# Editing a minibinder against ferric uptake regulation protein

The target is the ferric uptake regulation protein from Chlorobiaceae.

Target sequence: MLTQNRKKNTRERHEQARQAESIFKASMKEEGYRCTQERLTVLREIYESDSHLDADEIFVRLKKKNISISRATVYHTLDLLFKFHLVNKIDLGHKHTHYEKSYGVGNHLHIICEQCDRVVEVHSDELNRILDTLCEQNGFSLGSFSLQVFAKCQSEGKKGKCNLKAIAEKH

Starting binder sequence: QTSEEQIEIIREFIRGLQRDLRAGRLSRRDERNSREMIAYLRRLIARMFRRMARTRWLREHGGPAGAIEADRLERQ

In silico complex, binder last:
Amino acid sequence: MLTQNRKKNTRERHEQARQAESIFKASMKEEGYRCTQERLTVLREIYESDSHLDADEIFVRLKKKNISISRATVYHTLDLLFKFHLVNKIDLGHKHTHYEKSYGVGNHLHIICEQCDRVVEVHSDELNRILDTLCEQNGFSLGSFSLQVFAKCQSEGKKGKCNLKAIAEKH
Amino acid sequence: QTSEEQIEIIREFIRGLQRDLRAGRLSRRDERNSREMIAYLRRLIARMFRRMARTRWLREHGGPAGAIEADRLERQ
Repeated sequence: MLTQNRKKNTRERHEQARQAESIFKASMKEEGYRCTQERLTVLREIYESDSHLDADEIFVRLKKKNISISRATVYHTLDLLFKFHLVNKIDLGHKHTHYEKSYGVGNHLHIICEQCDRVVEVHSDELNRILDTLCEQNGFSLGSFSLQVFAKCQSEGKKGKCNLKAIAEKH
Repeated sequence: QTSEEQIEIIREFIRGLQRDLRAGRLSRRDERNSREMIAYLRRLIARMFRRMARTRWLREHGGPAGAIEADRLERQ
């Protein structure tokens, strides 16, 4: 069951990315912007991530891939992606704007580390079922939700960094 | 990828959004976002058709300079 669901979700993710690229290219052309490969890579970083990213994280990832792009171009590309309805801006109580894809993101929660700036997006079918039940018991149908959970990462001796792999493996 | 192929990809995306709206399982926020995206995408398609019509006119009536301009508009 989980293996089949992961394969289906991967195919849907690739299709969503393909559609988003086509929309972005068409929108850029109609607005008179050149849709360079560097700008397409900004879109891909967001659509291939299961989490949200701020502009600096995107810039660092692109520099690690030897992609020559300025910070100004990353910011401008993110503004265009927002204008074209391809990304959402997320307010997580931090001063940095974070971005995630507009489609293919289900209801989810954010786990925010009290010790560092790390934010983790989590999708939980169990949480959805609990919220469905609570809404029904109070005369409501569940719509959407955004939940913030403040926690402490299990990062030993290094303030400001969370070990997502180690945390996931413990569960 | 041709403009016609891009339009068809965009139309397929619109059809997906319309299916989600008809299913009636979206939140109020997600309904509004889907309707706004459909409206945007329809305007985008209309602009793409107008560009295609302009390039056709330039090739047919613009002489050698019109053909060069039509090629430039297609390469943007």

Every structure and effect on binding described here is a computed prediction, presumably a reasonable guess but not a measurement.

## Round 1: F13W+Y40S+R51Y

Carrying F13W+Y40S+R51Y, the binder is predicted to interact far more weakly than the starting design, which remains the running best. The variant has no reliable placement, so only the old contacts offer clues. Y40S removes a ring lying against target F84 and H85, and R51Y removes the charge that pairs with target E30. Either loss could matter, as could the larger ring at position 13.

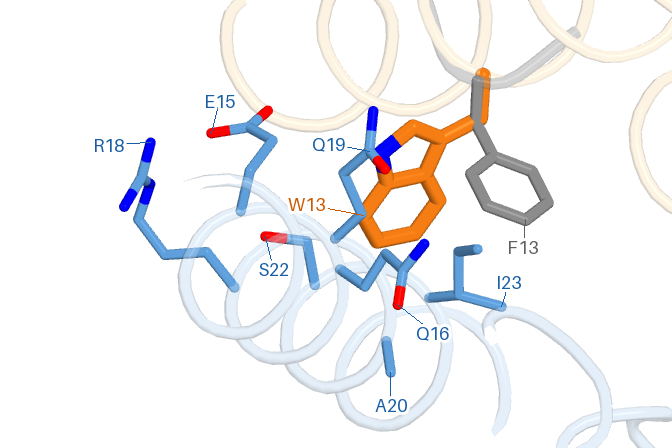
F13W overlaid on the earlier pose near target Q19 and I23, with the old side chain gray, the new one orange and target residues blue. The close-ups each come from a single predicted structure, whose polar contacts are dashed; some don't hold up in repeat predictions, and the text doesn't count them.

## Round 2: E12M+M48L+R51Y

According to the prediction, the E12M+M48L+R51Y variant binds far worse than the running best. Its placement is uncertain. Beforehand, binder E12 only grazes target Q19, while binder M48 rests on target A26 and E30. R51Y appears in both rounds so far, making its lost salt bridge a suspect, though an unproven one.

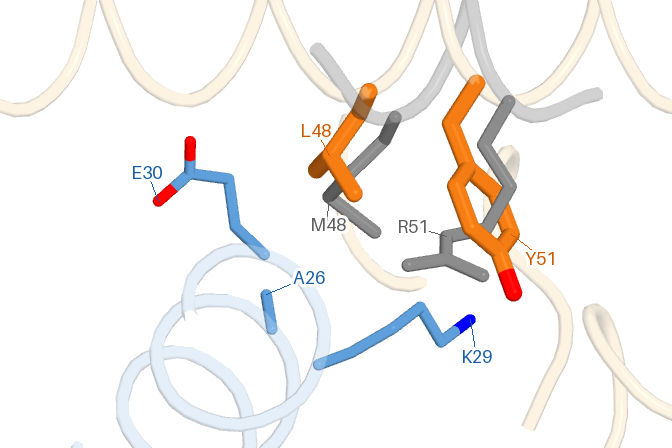
R51Y and M48L beside target A26, K29 and E30.

## Round 3: L44I

For this binder, L44I is predicted to hinder binding severely. The leucine, on helix 2, sits against target A26 and E30, and the isoleucine variant finds no convincing pose. Isoleucine is equally large but branches closer to the backbone, which suggests that shape matters here.

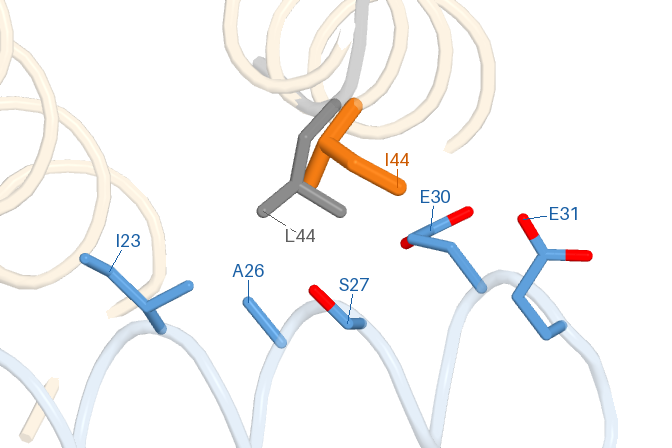
L44I among target I23, A26, S27 and E30.

## Round 4: F13W+D20Q

With F13W+D20Q, the modelled interaction is stronger than that of the running best, and both edits are kept. On helix 1, tryptophan retains phenylalanine's contacts with target Q19, I23 and Y103 and also reaches target A20 and Y47. Binder Q20 merely brushes target G104 and V105, and binder L41 eases off target I23. The broader ring is the likelier contributor, although it is not tested alone.

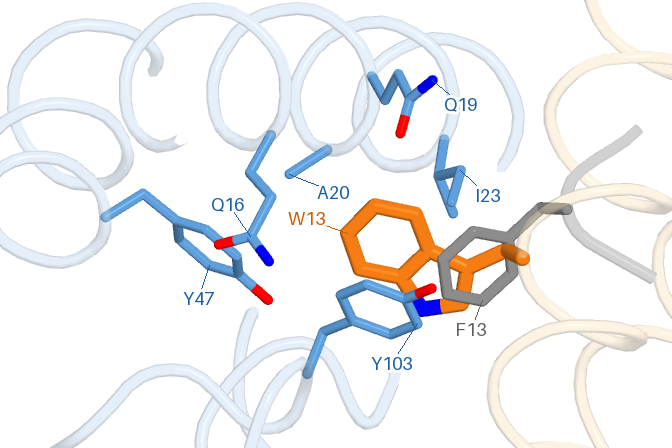
F13W with target Q19, A20, I23, Y47 and Y103.

## Round 5: W13R+M37D

The W13R+M37D variant is expected to bind far worse than the running best. Arginine still lies against target I23 and Y103 but gives up target Q19, A20 and Y47. On helix 2, binder D37 gains a hydrogen bond to target H85. Lost aromatic packing, and perhaps the cost of partly burying charges, plausibly outweighs that bond.

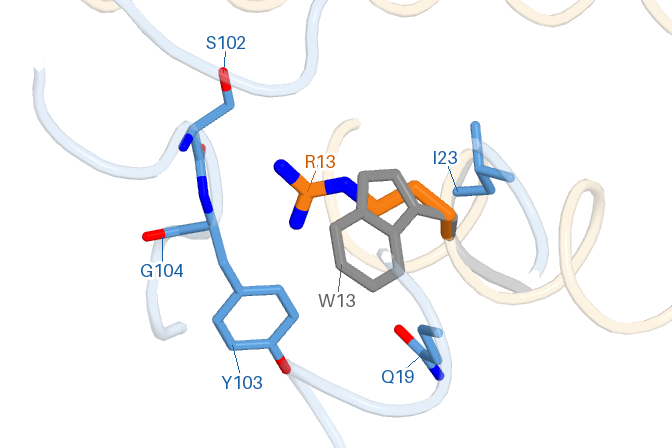
W13R near target Q19, I23 and Y103, with the old binder overlaid on the new pose.

## Round 6: Q1E+N33L

Q1E+N33L helps predicted binding, and the pair joins the running best. At the binder's N-terminus, glutamate preserves glutamine's hydrogen bond to target S22. On helix 2, leucine settles against target N88, which asparagine hardly reaches. That packing may explain the gain, but the added negative charge could also contribute.

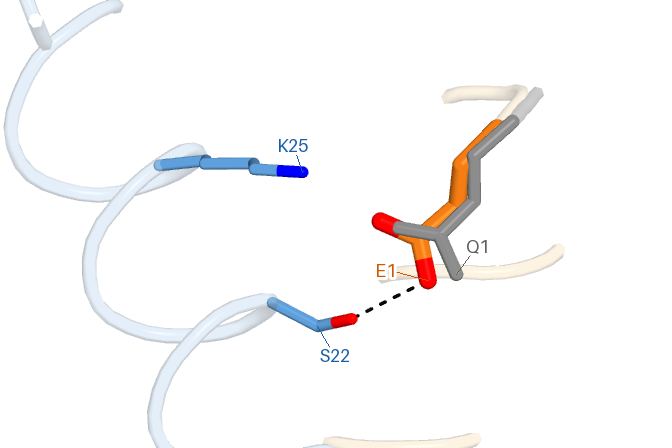
Q1E beside target S22 and K25.

## Round 7: L44Y

Carrying L44Y, the binder forms a far weaker predicted interaction than the running best. No dependable pose emerges. The space against target A26 and E30 presumably suits leucine better than either a bulky ring or the differently branched isoleucine.

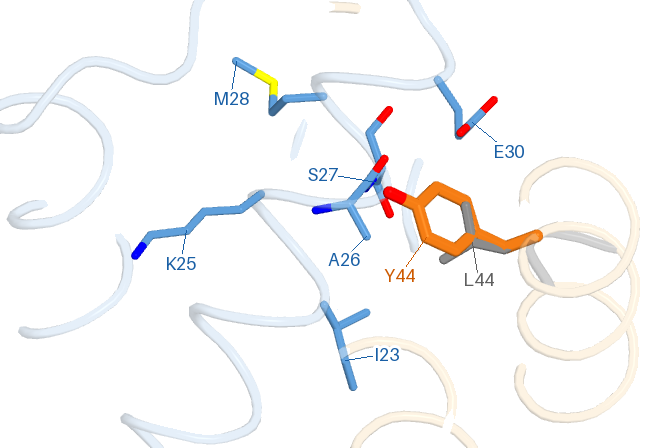
L44Y overlaid on the earlier pose near target A26, S27 and E30.

## Round 8: W13Y+Y40F

The prediction has W13Y+Y40F binding worse than the running best. Binder Y13 misses target A20 and Y47, as the original phenylalanine does. Binder F40 stays against target F84 and H85 but lacks the hydroxyl that bonds to target S27. Both conservative swaps remove something specific, and either could be responsible.

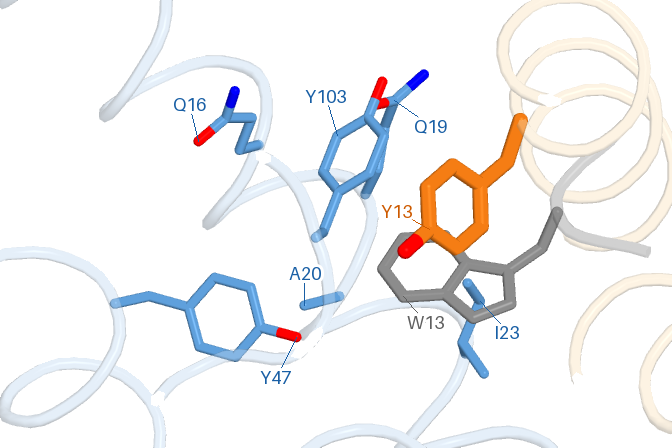
W13Y with target Q19, A20, I23, Y47 and Y103.

## Round 9: M37Q

M37Q helps binding in the prediction and is carried forward. Like methionine, glutamine rests against target H85, but its amide also hydrogen-bonds to that residue's backbone. This lone edit earns the credit, probably because it adds a polar bond while keeping similar reach.

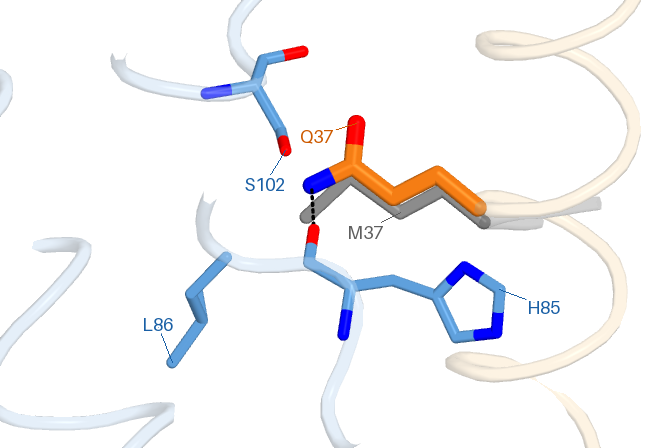
M37Q beside target H85, L86 and S102.

## Round 10: S3D+S27Q+D30Q

With S3D+S27Q+D30Q, the computed interaction is stronger, and this variant becomes the running best. Neither serine has a consistent partner beforehand. Now binder D3 forms a salt bridge with target K29. In the binder's loop, Q27 lies against target F145, hydrogen-bonds to the backbone of target L147, and uses its own backbone to bond to target N107.

Binder Q30 only skims the surface, but the unedited binder R25 gains a salt bridge to target D132 and a backbone hydrogen bond to target N107. A better anchored loop is a plausible explanation, though the edits' effects cannot be separated.

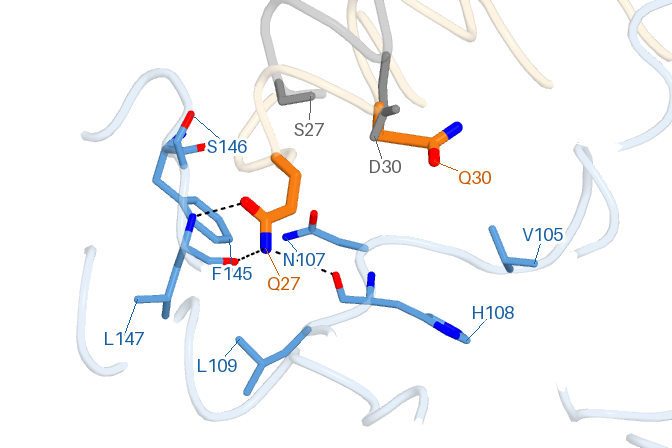
S27Q and D30Q near target V105, N107, F145 and L147.

## Round 11: I9V+M48F

According to the prediction, I9V+M48F binds worse than the running best. On helix 1, the shorter valine keeps target Q19 and S22 but loses target I23, as does binder I10. Binder F48 meets the same partners as methionine, target A26 and E30. Thinner nonpolar cover over target I23 may be the cost, although binder R25 also loses packing.

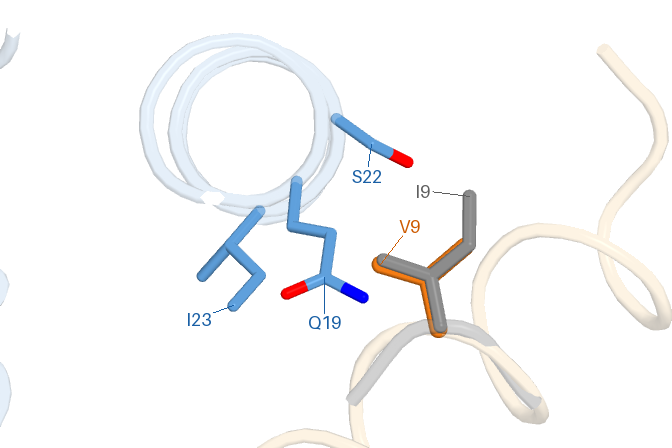
I9V beside target Q19, S22 and I23.

## Round 12: R25Q+E36I+M48R

R25Q+E36I+M48R greatly hinders modelled binding. Binder Q25 loses arginine's salt bridge to target D132, packing against target L142, and backbone hydrogen bonds to target N107 and G143. Neighbouring binder L26 lets go too. Position 36 stays marginal, while binder R48 pairs with target E30 but leaves target A26 and sits near the like-charged target K29. The loosened loop and that repulsion are both reasonable suspects.

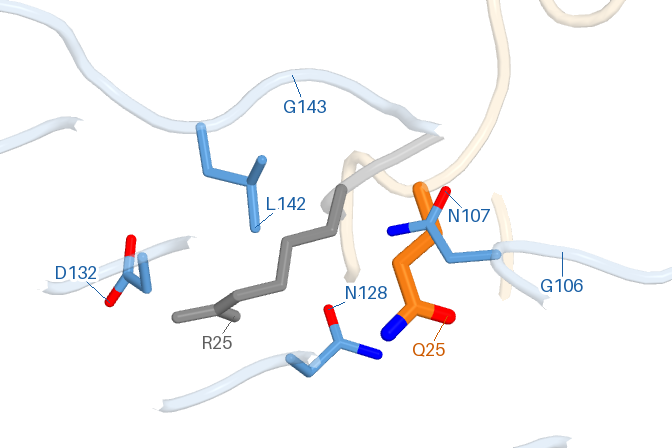
R25Q with target N107, D132, L142 and G143.

## Round 13: G16L+L33N

Carrying G16L+L33N, the binder is expected to hold the target more weakly than the running best does. Binder L16 gains packing against target Y103, but restoring asparagine at position 33 nearly abandons target N88, and binder R25 loses backbone hydrogen bonds. This fits the value of binder L33 suggested by round 6, without isolating it.

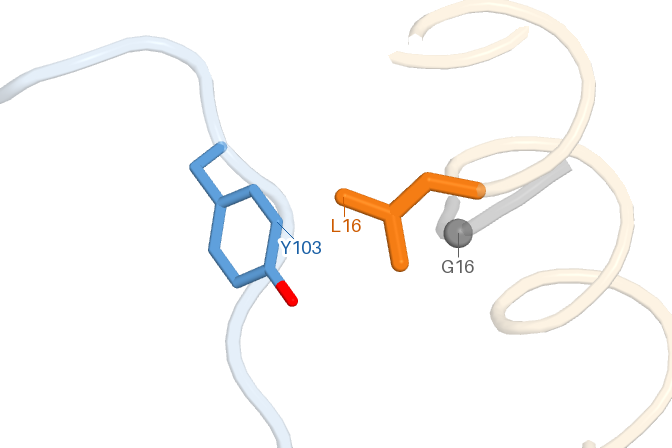
G16L beside target Y103.

## Round 14: L41R+R47Y

The L41R+R47Y variant is predicted to bind far worse than the running best, with no trustworthy pose. By this stage binder L41 scarcely meets target I23, and binder R47 only brushes target E30 and E31, so the contacts do not explain the drop. Replacing a leucine with a charged residue might disturb the binder's own fold.

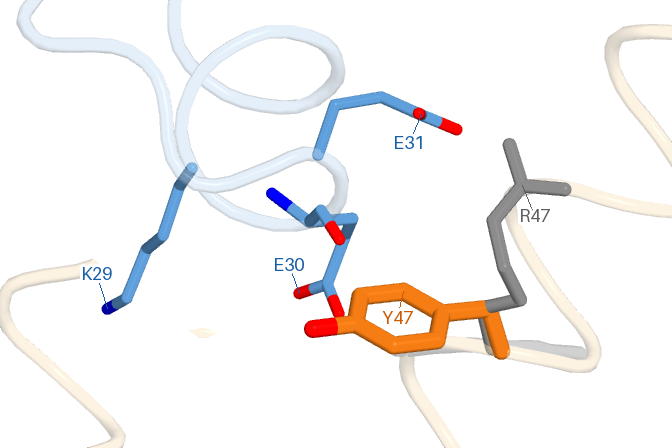
R47Y overlaid on the earlier pose near target K29, E30 and E31.

## Round 15: L26K+L73S

For this binder, L26K+L73S sharply hinders predicted binding. Binder L26 rests on target N107 and pairs backbone to backbone with target F145. Lysine keeps neither contact, the binder shifts, and its R25 loosens. On helix 3, serine gives up only a faint touch on target K29, so the loop edit seems the likelier cause.

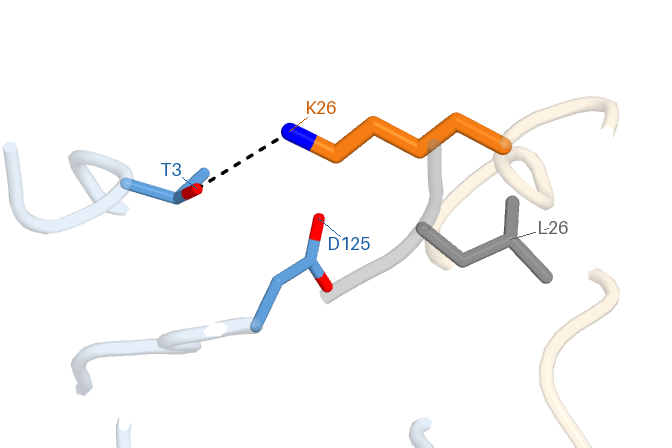
L26K with target T3 and D125, with the old binder overlaid on the new pose.

## Round 16: L26V+Y40L

With L26V+Y40L, the modelled interaction is far weaker than that of the running best. Binder V26 has no lasting contact, suggesting that being nonpolar is not enough there. Binder L40 still meets target F84 and H85 but, like phenylalanine, cannot hydrogen-bond to target S27. Both losses may contribute.

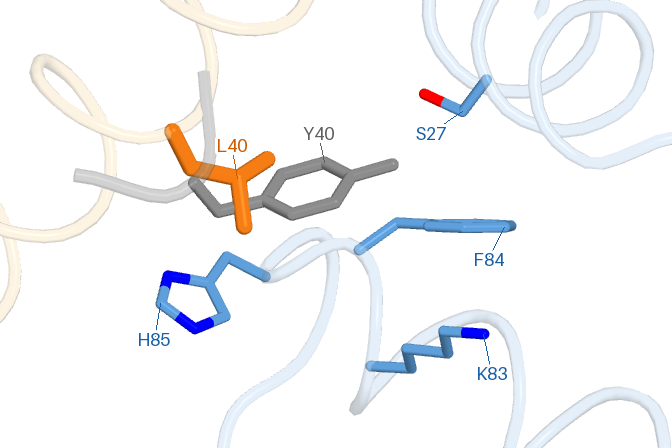
Y40L among target S27, K83, F84 and H85.

## Round 17: Q30F+Q76W

In the prediction, Q30F+Q76W binds worse than the running best. Binder F30 gains packing against target V105, while the C-terminal tryptophan largely loses glutamine's contact with target K29. Binder I10 and R25 also shed contacts, so the local gain may be outweighed elsewhere.

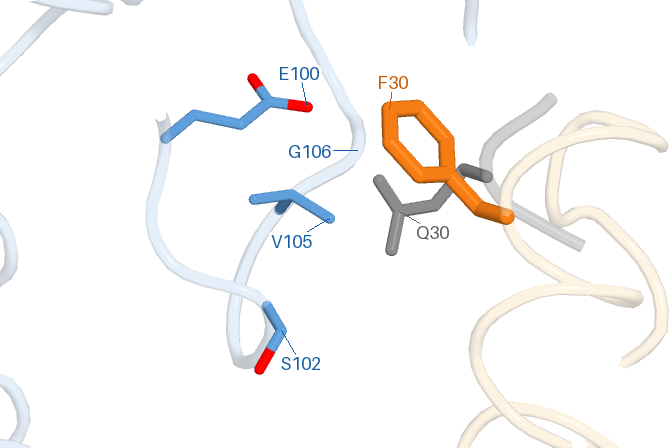
Q30F near target E100, S102, V105 and G106.

## Round 18: L26R+E74H

L26R+E74H is computed to hinder binding severely. Binder H74 retains the backbone hydrogen bond to target K29, but binder R26 trades leucine's hold on target N107 and F145 for a glancing touch on target V105. Every replacement tried at position 26 also loosens binder R25, suggesting that leucine helps seat the loop.

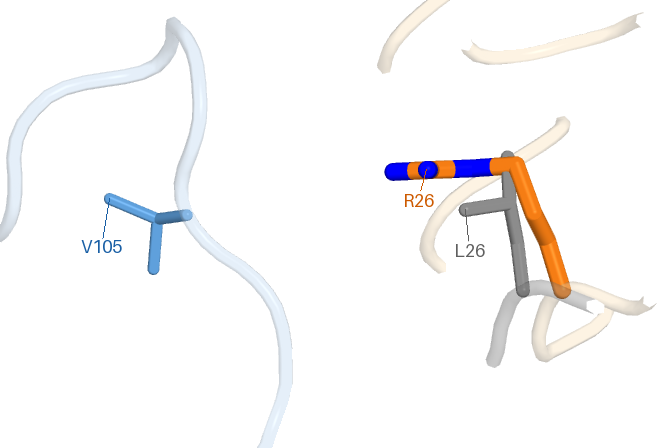
L26R near target V105, with the old binder overlaid on the new pose.

## The final design

The overall best is the design from round 10, carrying Q1E+S3D+F13W+D20Q+S27Q+D30Q+N33L+M37Q. It is predicted to bind far better than the start, with a confidently modelled interface.

Final binder sequence: ETDEEQIEIIREWIRGLQRQLRAGRLQRRQERLSREQIAYLRRLIARMFRRMARTRWLREHGGPAGAIEADRLERQ

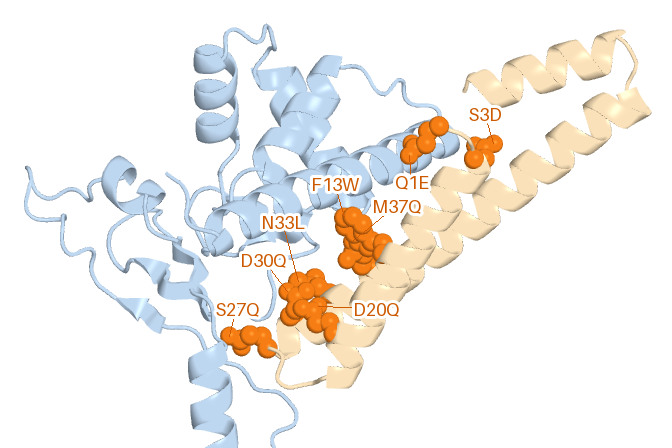
The final complex, with the target pale blue, the binder pale orange and side chains that differ from the start as orange spheres.

## What this target wants from a binder

On binder helix 1, the predictions favor broad nonpolar cover around target I23. Tryptophan at position 13 extends that cover to target A20 and Y47, supported by isoleucines at 9 and 10.

In the binder's loop, they favor R25, L26 and Q27, which together offer a positive charge to target D132 and hydrogen bonds to target N107, G143, F145 and L147.

On helix 2, the clearest evidence, from single edits, supports glutamine at 37 for the backbone of target H85 and leucine at 44 against target A26 and E30. Combined edits point more tentatively to leucine at 33, tyrosine at 40 with its hydroxyl on target S27, methionine at 48, and arginine at 51 opposite target E30.

The predictions argue against reshaping binder L44 and, less directly, against replacing binder L26, shrinking positions 9 or 13, or putting arginine at 13, 41 or 48. They favor keeping both helices and the loop seated over gaining an extra contact at the edge.